# Antibody mutants against an XRE-family helix-turn-helix domain

The starting design is an antibody Fv modelled against the helix-turn-helix domain of an XRE-family DNA-binding transcriptional regulator from Pseudomonadota.

Target: MKPRTLTADERETALMALLRQLIQGNLTEGQLLRTLRREVLSLSQGDYADLVGISRRTLSDIERDTGNASLATMNRVFRPLGLRVGVLPRQPALLGRLLAEDGKQIEPTKKGN

Starting design: VH: QVQLVQSGAEVKKPGASVKVSCKASGYTLVSNAMHWVRQAPGQGLEWMGRINRDDGYIKYAPRLQDRVTMTRDTSTSTVYMELSSLRSEDTAVYYCARDDEDGIKYWGQGTTVTVSS VL: DVVMTQSPLSLPVTLGQPASISCKSSQSLLLGFNFMHLNWFQQRPGQSPRRLIYWEKDISSGVPDRFSGSGSGTDFTLKISRVEAEDVGVYYCMQDLQALDTFGQGTRLEIK

Structure prediction before any mutation:
Amino acid sequence: MKPRTLTADERETALMALLRQLIQGNLTEGQLLRTLRREVLSLSQGDYADLVGISRRTLSDIERDTGNASLATMNRVFRPLGLRVGVLPRQPALLGRLLAEDGKQIEPTKKGN
Amino acid sequence: QVQLVQSGAEVKKPGASVKVSCKASGYTLVSNAMHWVRQAPGQGLEWMGRINRDDGYIKYAPRLQDRVTMTRDTSTSTVYMELSSLRSEDTAVYYCARDDEDGIKYWGQGTTVTVSS
Amino acid sequence: DVVMTQSPLSLPVTLGQPASISCKSSQSLLLGFNFMHLNWFQQRPGQSPRRLIYWEKDISSGVPDRFSGSGSGTDFTLKISRVEAEDVGVYYCMQDLQALDTFGQGTRLEIK
């Protein structure tokens, strides 16, 4: 794993830009994962699969938006990135109101079971 | 509530094998993997390996990979760890542990394995 | 393999006083973002380990807020603001960034 010259803050800015594309419907979860792996982290599929503890085939399927990955598997592959797969409002107006209402700090509760 | 119940204590001779079971109960929709961790008397924790729920991917600690086998029986929600060619230094308490997506959280009660001649 | 090194290995503390435990990883536990893949566990005498902290600083459910975590890349600290008698035990850091999870050697906390 070879880090790019970006700082942690710059990587976070890149992540936020990609998440906006995801929310706008311009990016799938698989495309998001592939883009973060390749272009922000500079990791091969093999390296990332080893990192997250899944087979390379499973990772490839996820990044291509194919296969039958469970929600648990999807959350596993996004865990090193500090992300999880969740639900969003379908209506753009509702999504916009949600984001504006919590515009400073959205503090999703990460619960231990 | 997630609970992990392990099989009982074992006494083995050097060169034998041991197979420890770990039965999970409770609601576990978010759990991704079962881990095995051992602790020799008076020593620290040693991670032995993991078996993933969804794709069955297994990762063993390199130090142990030639002697450890992890399997699962999904119909009984039970995971097994088998350690072969036992040595006296394998005397330890063996824990199963389950993650909650944020890391290892739920631990079994431990199974004492004693290897003596 | 990522080697986790704890210090001190033995920590006598006066009841009611703060305690601090250090953990150092042989590799950065930061993967591209402001999340660090470090966990802290407590093992009370005769008990199974209990998770205290995950993601370097997030307190696990049911853990008192006198426990806190901090750190950077390779250097991490667990703090107890006011040690209580129930805090006696061994504390382990653990990295789970790599698929090969590794523990520190443990720090034994005792009331002196």
């Amino acid at each position: 794993m070879k880090p790019r010259t970006l700082t942690a803050d710059e990587r976070e800015t890149a992540l936020m830009a990609l998440l906006r594309q995801l929310i706008q419907g311009n990016l799938t979860e698989g495309q998001l994962l592939r883009t973060l792996r390749r272009e922000v982290l500079s990791l091969s599929q093999g390296d990332y699969a080893d990192l997250v503890g899944i087979s390379r085939r499973t990772l490839s399927d996820i990044e291509r938006d194919t296969g039958n990955a469970s929600l648990a598997t999807m959350n596993r592959v996004f865990r090193p990135l500090g992300l999880r797969v969740g639900v969003l409002p379908r209506q753009p107006a509702l999504l916009g109101r949600l984001l504006a209402e919590d515009g400073k700090q959205i503090e999703p509760t990460k619960k231990g079971n | 509530q997630v609970q992990l119940v392990q099989s009982g204590a074992e006494v083995k001779k050097p060169g034998a094998s041991v197979k420890v079971s770990c039965k999970a109960s409770g609601y576990t929709l978010v759990s991704n993997a079962m881990h095995w961790v051992r602790q020799a008397p008076g020593q620290g924790l040693e991670w032995m390996g993991r078996i993933n729920r969804d794709d069955g991917y297994i990762k063993y600690a390199p130090r142990l990979q030639d002697r450890v086998t992890m399997t699962r029986d999904t119909s009984t929600s039970t995971v097994y760890m088998e350690l072969s060619s036992l040595r006296s230094e394998d005397t330890a308490v063996y824990y199963c542990a389950r993650d909650d997506e944020d890391g290892i959280k739920y631990w079994g009660q431990g199974t004492t394995v004693t290897v003596s001649s | 393999d990522v080697v986790m090194t704890q210090s001190p290995l033995s920590l006598p503390v006066t009841l009611g006083q703060p305690a601090s435990i250090s953990c150092k990883s042989s590799q950065s536990l930061l993967l591209g973002f402001n999340f660090m893949h470090l966990n802290w566990f407590q093992q009370r005498p005769g008990q199974s380990p209990r998770r205290l902290i995950y993601w370097e600083k997030d307190i696990s459910s049911g853990v008192p807020d006198r426990f806190s975590g901090s750190g950077s890349g390779t250097d991490f600290t667990l703090k107890i603001s006011r040690v209580e008698a129930e805090d006696v035990g061994v504390y382990y850091c653990m990295q789970d960034l790599q698929a090969l999870d590794t523990f520190g050697q443990g720090t034994r906390l005792e009331i002196k």

All structures and binding outcomes here are computed, not measured. Binder residues carry H: (heavy) or L: (light), target residues have no prefix, and numbering is sequential along each chain.

The light chain covers a hydrophobic patch, with L:F33 against R11, L15, V40 and L81, and L:L31 against L41 and P80. H:D99 forms a salt bridge with R76, as does L:D96 with R79. H:N52 hydrogen-bonds to the G53 backbone, while H:Y57 lies along the loop from G53 to S55.

## N to S at position H:52, D to S at H:55, A to Y at L:99

Is this mutant predicted to bind less well than the starting design?

Prediction: Yes, less well. H:N52 originally bonds to G53, whereas H:D55 and L:A99 only graze the target. Serine may be too short to keep that bond, but the mutant cannot be placed reliably, so the cause stays open.

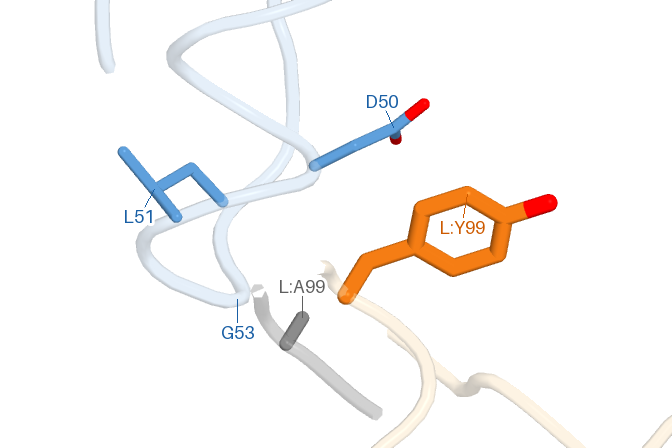
A to Y at position L:99 near D50, L51 and G53, with the old side chain gray, the new one orange and target residues blue. Only one of the repeated predictions is pictured each time, with dashes for its possible hydrogen bonds; the discussion ignores those that don't recur across predictions.

## S to Y at position L:61, A to Q at L:99

What happens to predicted affinity with these mutations?

Prediction: It holds about steady. L:Q99 settles against D50, L51 and G53, which alanine only brushes, and hydrogen-bonds to the D50 backbone. Position L:61 trades a glancing contact with G112 for one with K111. The added contact brings no evident gain, and the starting design remains the current lead.

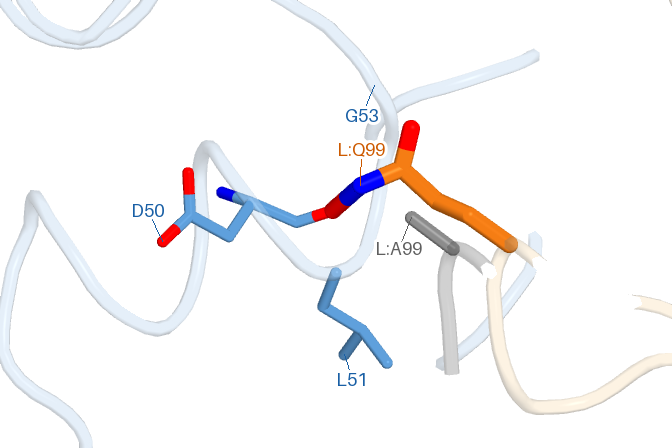
A to Q at position L:99, with D50, L51 and G53.

## R to K at position H:53, L to Y at L:31, G to S at L:32

Would these mutations help or hurt the modelled interaction?

Prediction: They hurt. L:L31 rests on L41 and P80 in the current lead, while the other two residues make only faint contact. A larger, more polar tyrosine may suit that patch poorly, though there is no dependable structure to confirm it.

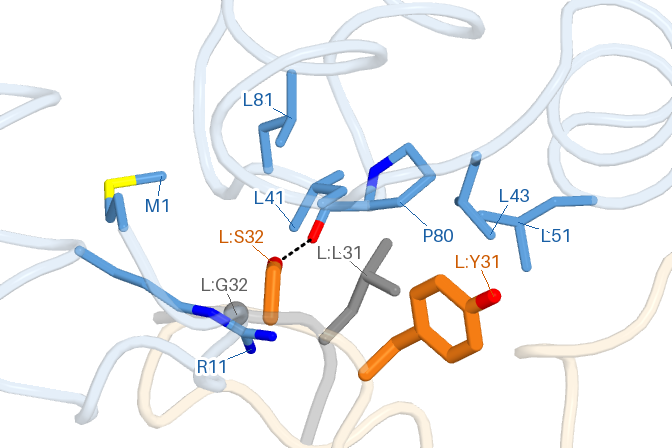
L to Y at position L:31 and G to S at L:32, with target residues including R11, L41 and P80.

## G to D at position L:32

Is this mutant expected to bind less well than the current lead?

Prediction: No, about as well. Glycine skims R11 and L41; aspartate presses against both and forms a salt bridge with R11. The cost of stripping water from the charges may cancel their attraction. The mutation is not kept.

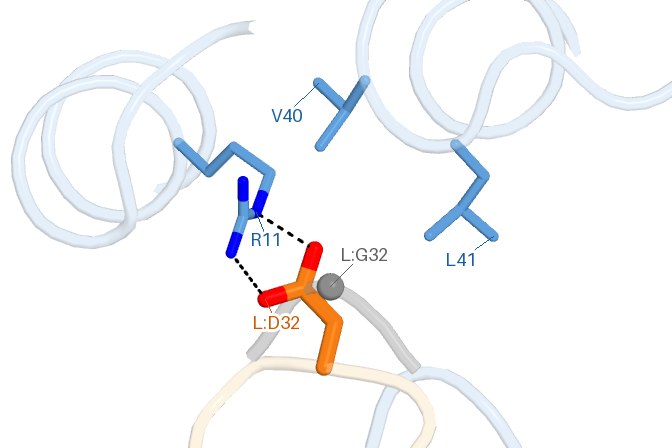
G to D at position L:32, with R11, V40 and L41.

## D to F at position H:54, D to T at H:55, E to N at H:101

How does computed affinity respond to these mutations?

Prediction: It falls. Beforehand, H:D54 hydrogen-bonds to S70 and T73, H:D55 lightly meets I54, S55 and T58, and the H:E101 backbone bonds to R79. The mutant's position on the target is uncertain. Removing three acidic side chains may weaken attraction to this arginine-bearing surface.

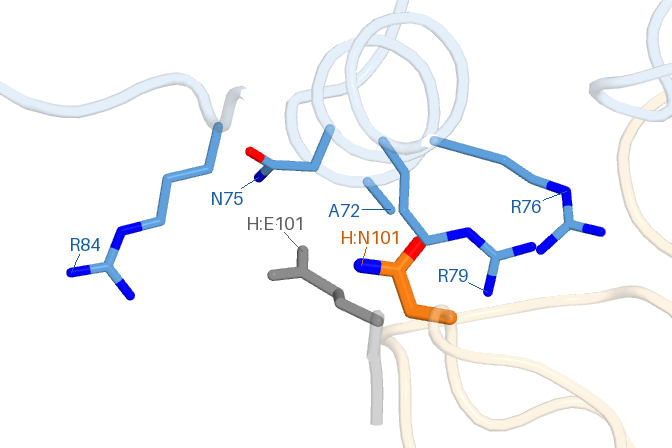
E to N at position H:101, with A72, N75, R76, R79 and R84.

## A to L at position H:33, D to E at H:99

Would this pair help or hurt modelled binding?

Prediction: It helps, and the mutant becomes the current lead. Alanine scarcely reaches R76, whereas H:L33 fits against G53 and R76. H:E99 keeps the salt bridge to R76 and adds R79. Greater reach plausibly matters at both positions, though their contributions cannot be separated.

Elsewhere, hydrogen bonds appear from the H:L29 backbone to N75, from H:R50 to the D50 backbone and from H:D55 to the S55 backbone. H:D54 loses its bonds to S70 and T73, and H:N32 no longer rests on A72.

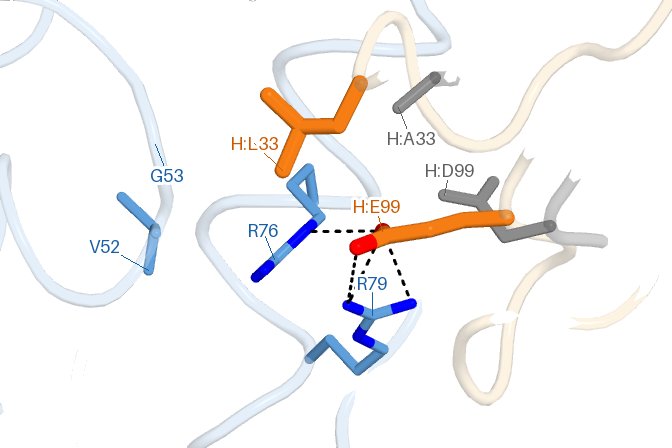
A to L at position H:33 and D to E at H:99, with V52, G53, R76 and R79.

## L to V at position L:97

Is the valine mutant predicted to bind less well than the current lead?

Prediction: No, it binds better, and valine is carried forward. Both side chains merely graze L51, so local contacts do not explain the gain. Farther away, H:N32 gains a hydrogen bond to T73, and H:L29 loses a backbone bond with A72.

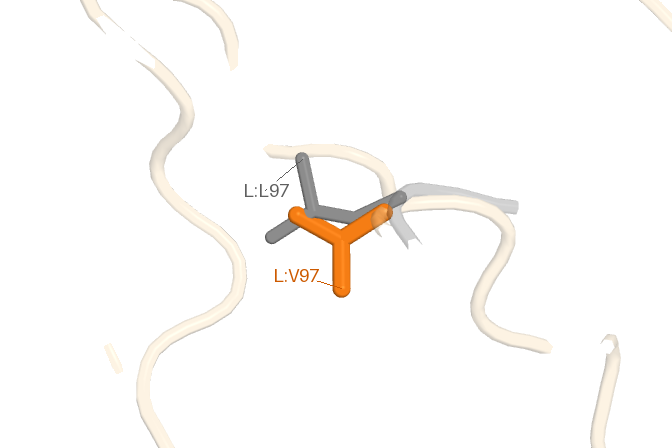
L to V at position L:97, with no target residue near enough to draw.

## R to K at position H:50, E to D at H:101

What happens to predicted affinity when this pair is introduced?

Prediction: It drops. H:R50 hydrogen-bonds to the D50 and L51 backbones, while lysine only brushes D50 and G53. H:E101 has a salt bridge with R84 in the current lead; H:D101 instead bonds to R79 through its backbone. Other contacts shift too, with H:L29 losing L71 and N75. Both charges are preserved, which suggests that reach and hydrogen-bond geometry matter.

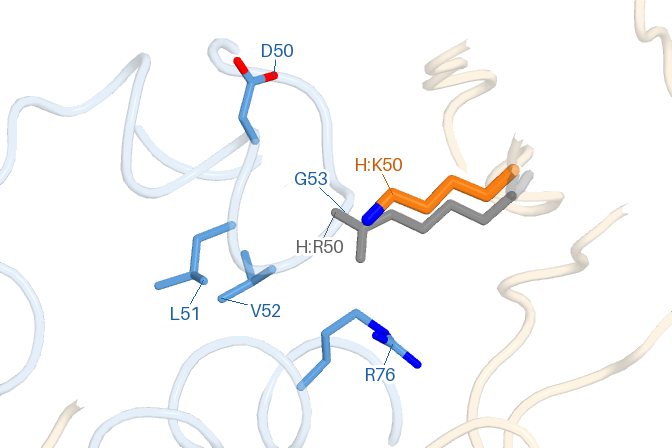
R to K at position H:50, with D50, L51, V52, G53 and R76.

## Y to V at position H:57, L to V at L:30, S to H at L:61

Do these mutations help or hurt the computed interaction?

Prediction: They help, and all three join the current lead. H:V57 stays against I54 and S55 but gives up tyrosine's contacts with D50 and G53, including a hydrogen bond to D50. Neither light-chain position engages the target consistently, before or after. Compact valine may fit the loop more easily, but the contacts do not establish why the mutant improves.

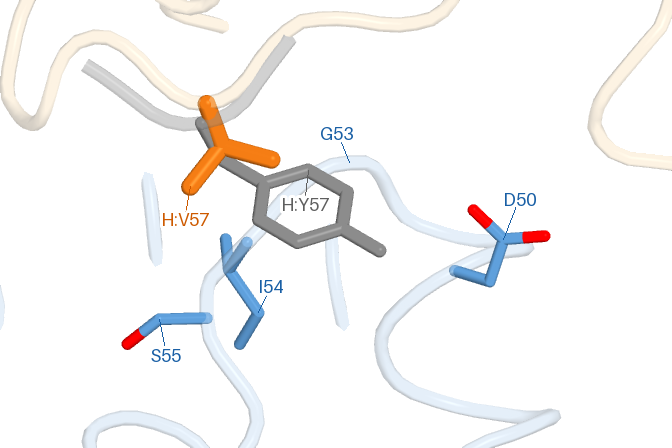
Y to V at position H:57, with D50, G53, I54 and S55.

## R to L at position H:50, K to T at H:59, N to Y at L:34

Is this mutant expected to bind less well than the current lead?

Prediction: Yes, far less well. H:L50 cannot make arginine's hydrogen bonds to the D50 and L51 backbones, and H:T59 loses lysine's salt bridge with D50. L:Y34 sits more firmly on A8 than asparagine does and bonds to D9. The polar losses around D50 probably outweigh that addition.

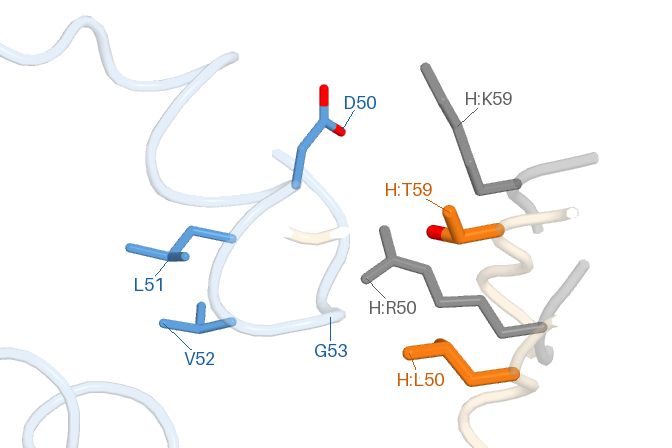
R to L at position H:50 and K to T at H:59, with D50, L51, V52 and G53.

## V to T at position H:30

What does this mutation do to predicted affinity?

Prediction: Affinity stays about level, and the current lead stands. Both residues skim A72, N75, R76 and R79. Threonine resembles valine in shape, and its hydroxyl apparently finds no partner on the target.

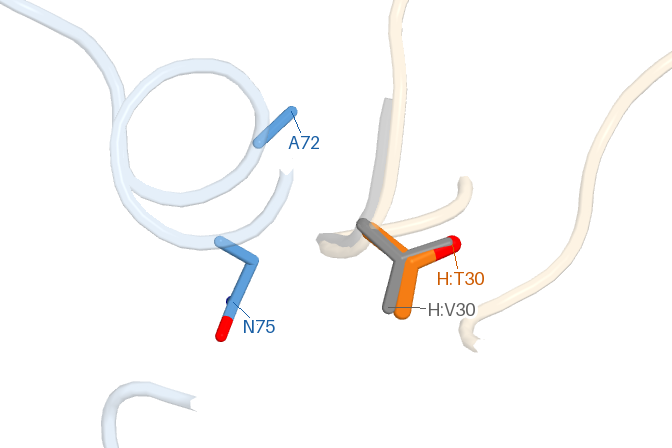
V to T at position H:30, with A72 and N75.

## R to K at position H:50, E to Y at H:101, G to P at L:32

Would this combination help or hurt modelled binding?

Prediction: It hurts badly. In the current lead, H:R50 bonds to D50 and L51, while the backbones of H:E101 and L:G32 bond to R79 and R11, respectively. No trustworthy arrangement emerges for the mutant. Lysine may again lose arginine's bonds, tyrosine may crowd its neighbours, and proline may distort its loop.

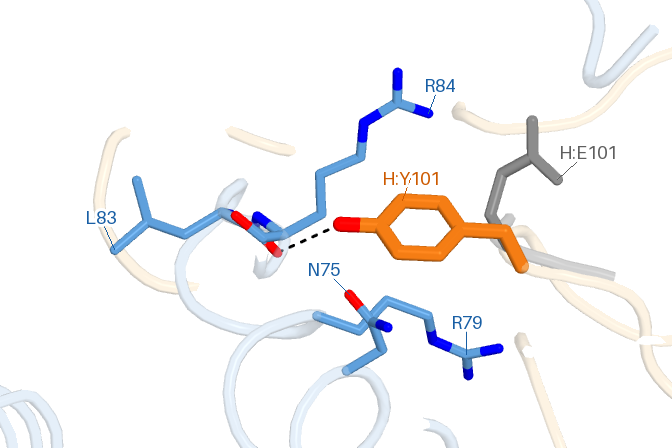
E to Y at position H:101, with N75, R79, L83 and R84.

## L to Y at position H:29

Is the tyrosine mutant predicted to bind less well than the current lead?

Prediction: No, about equally well, and leucine stays. Either residue leans on L71 and bonds to N75 through its backbone; tyrosine adds a backbone bond with A72. Reliance on main-chain atoms may explain the tolerance.

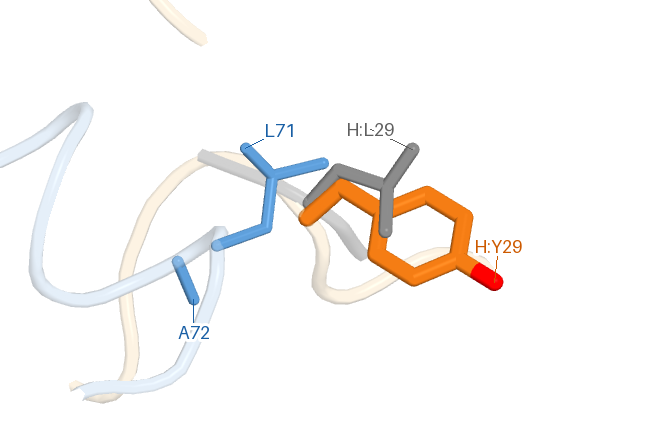
L to Y at position H:29, with L71 and A72.

## N to R at position H:52

What happens to computed affinity with arginine here?

Prediction: It falls sharply. Asparagine's hydrogen bond to the G53 backbone disappears as arginine lies against I54 and bonds to T73. Meanwhile H:N32 loses T73, and H:L29 loses L71 and N75. The long side chain seems to unsettle neighbouring contacts.

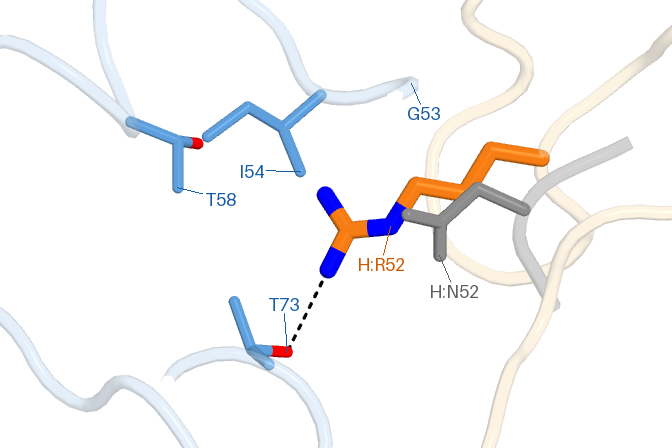
N to R at position H:52, with G53, I54, T58 and T73.

## The best design and what the target wants

Best design: VH: QVQLVQSGAEVKKPGASVKVSCKASGYTLVSNLMHWVRQAPGQGLEWMGRINRDDGVIKYAPRLQDRVTMTRDTSTSTVYMELSSLRSEDTAVYYCAREDEDGIKYWGQGTTVTVSS VL: DVVMTQSPLSLPVTLGQPASISCKSSQSLVLGFNFMHLNWFQQRPGQSPRRLIYWEKDISHGVPDRFSGSGSGTDFTLKISRVEAEDVGVYYCMQDVQALDTFGQGTRLEIK

It carries H:L33, H:V57, H:E99, L:V30, L:H61 and L:V97. It is predicted to bind far better than the starting design, with moderate confidence in the modelled interface.

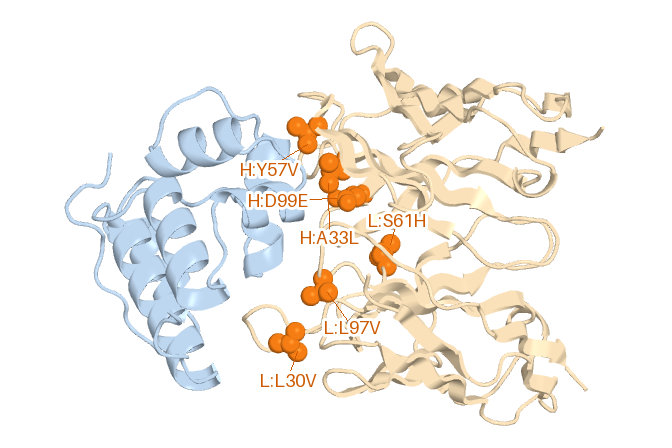
The whole final complex, target pale blue and binder pale orange, with side chains that differ from the start as orange spheres.

The predictions favor precise polar contacts from D50 to G53: arginine at H:50, despite the like charge of nearby R76, asparagine at H:52 and lysine at H:59. Around R76 and R79, they favor glutamate at H:99 together with leucine at H:33. L:L31 and L:F33 supply hydrophobic cover around L15, V40 and L41, although neither is tested alone. Valine is preferred at L:97 and, alongside its accompanying mutations, at H:57.

The predictions disfavor arginine at H:52 and every combination tried that replaces H:R50 or H:E101. Extra contacts at L:32, L:99 or H:29 do not necessarily raise predicted affinity.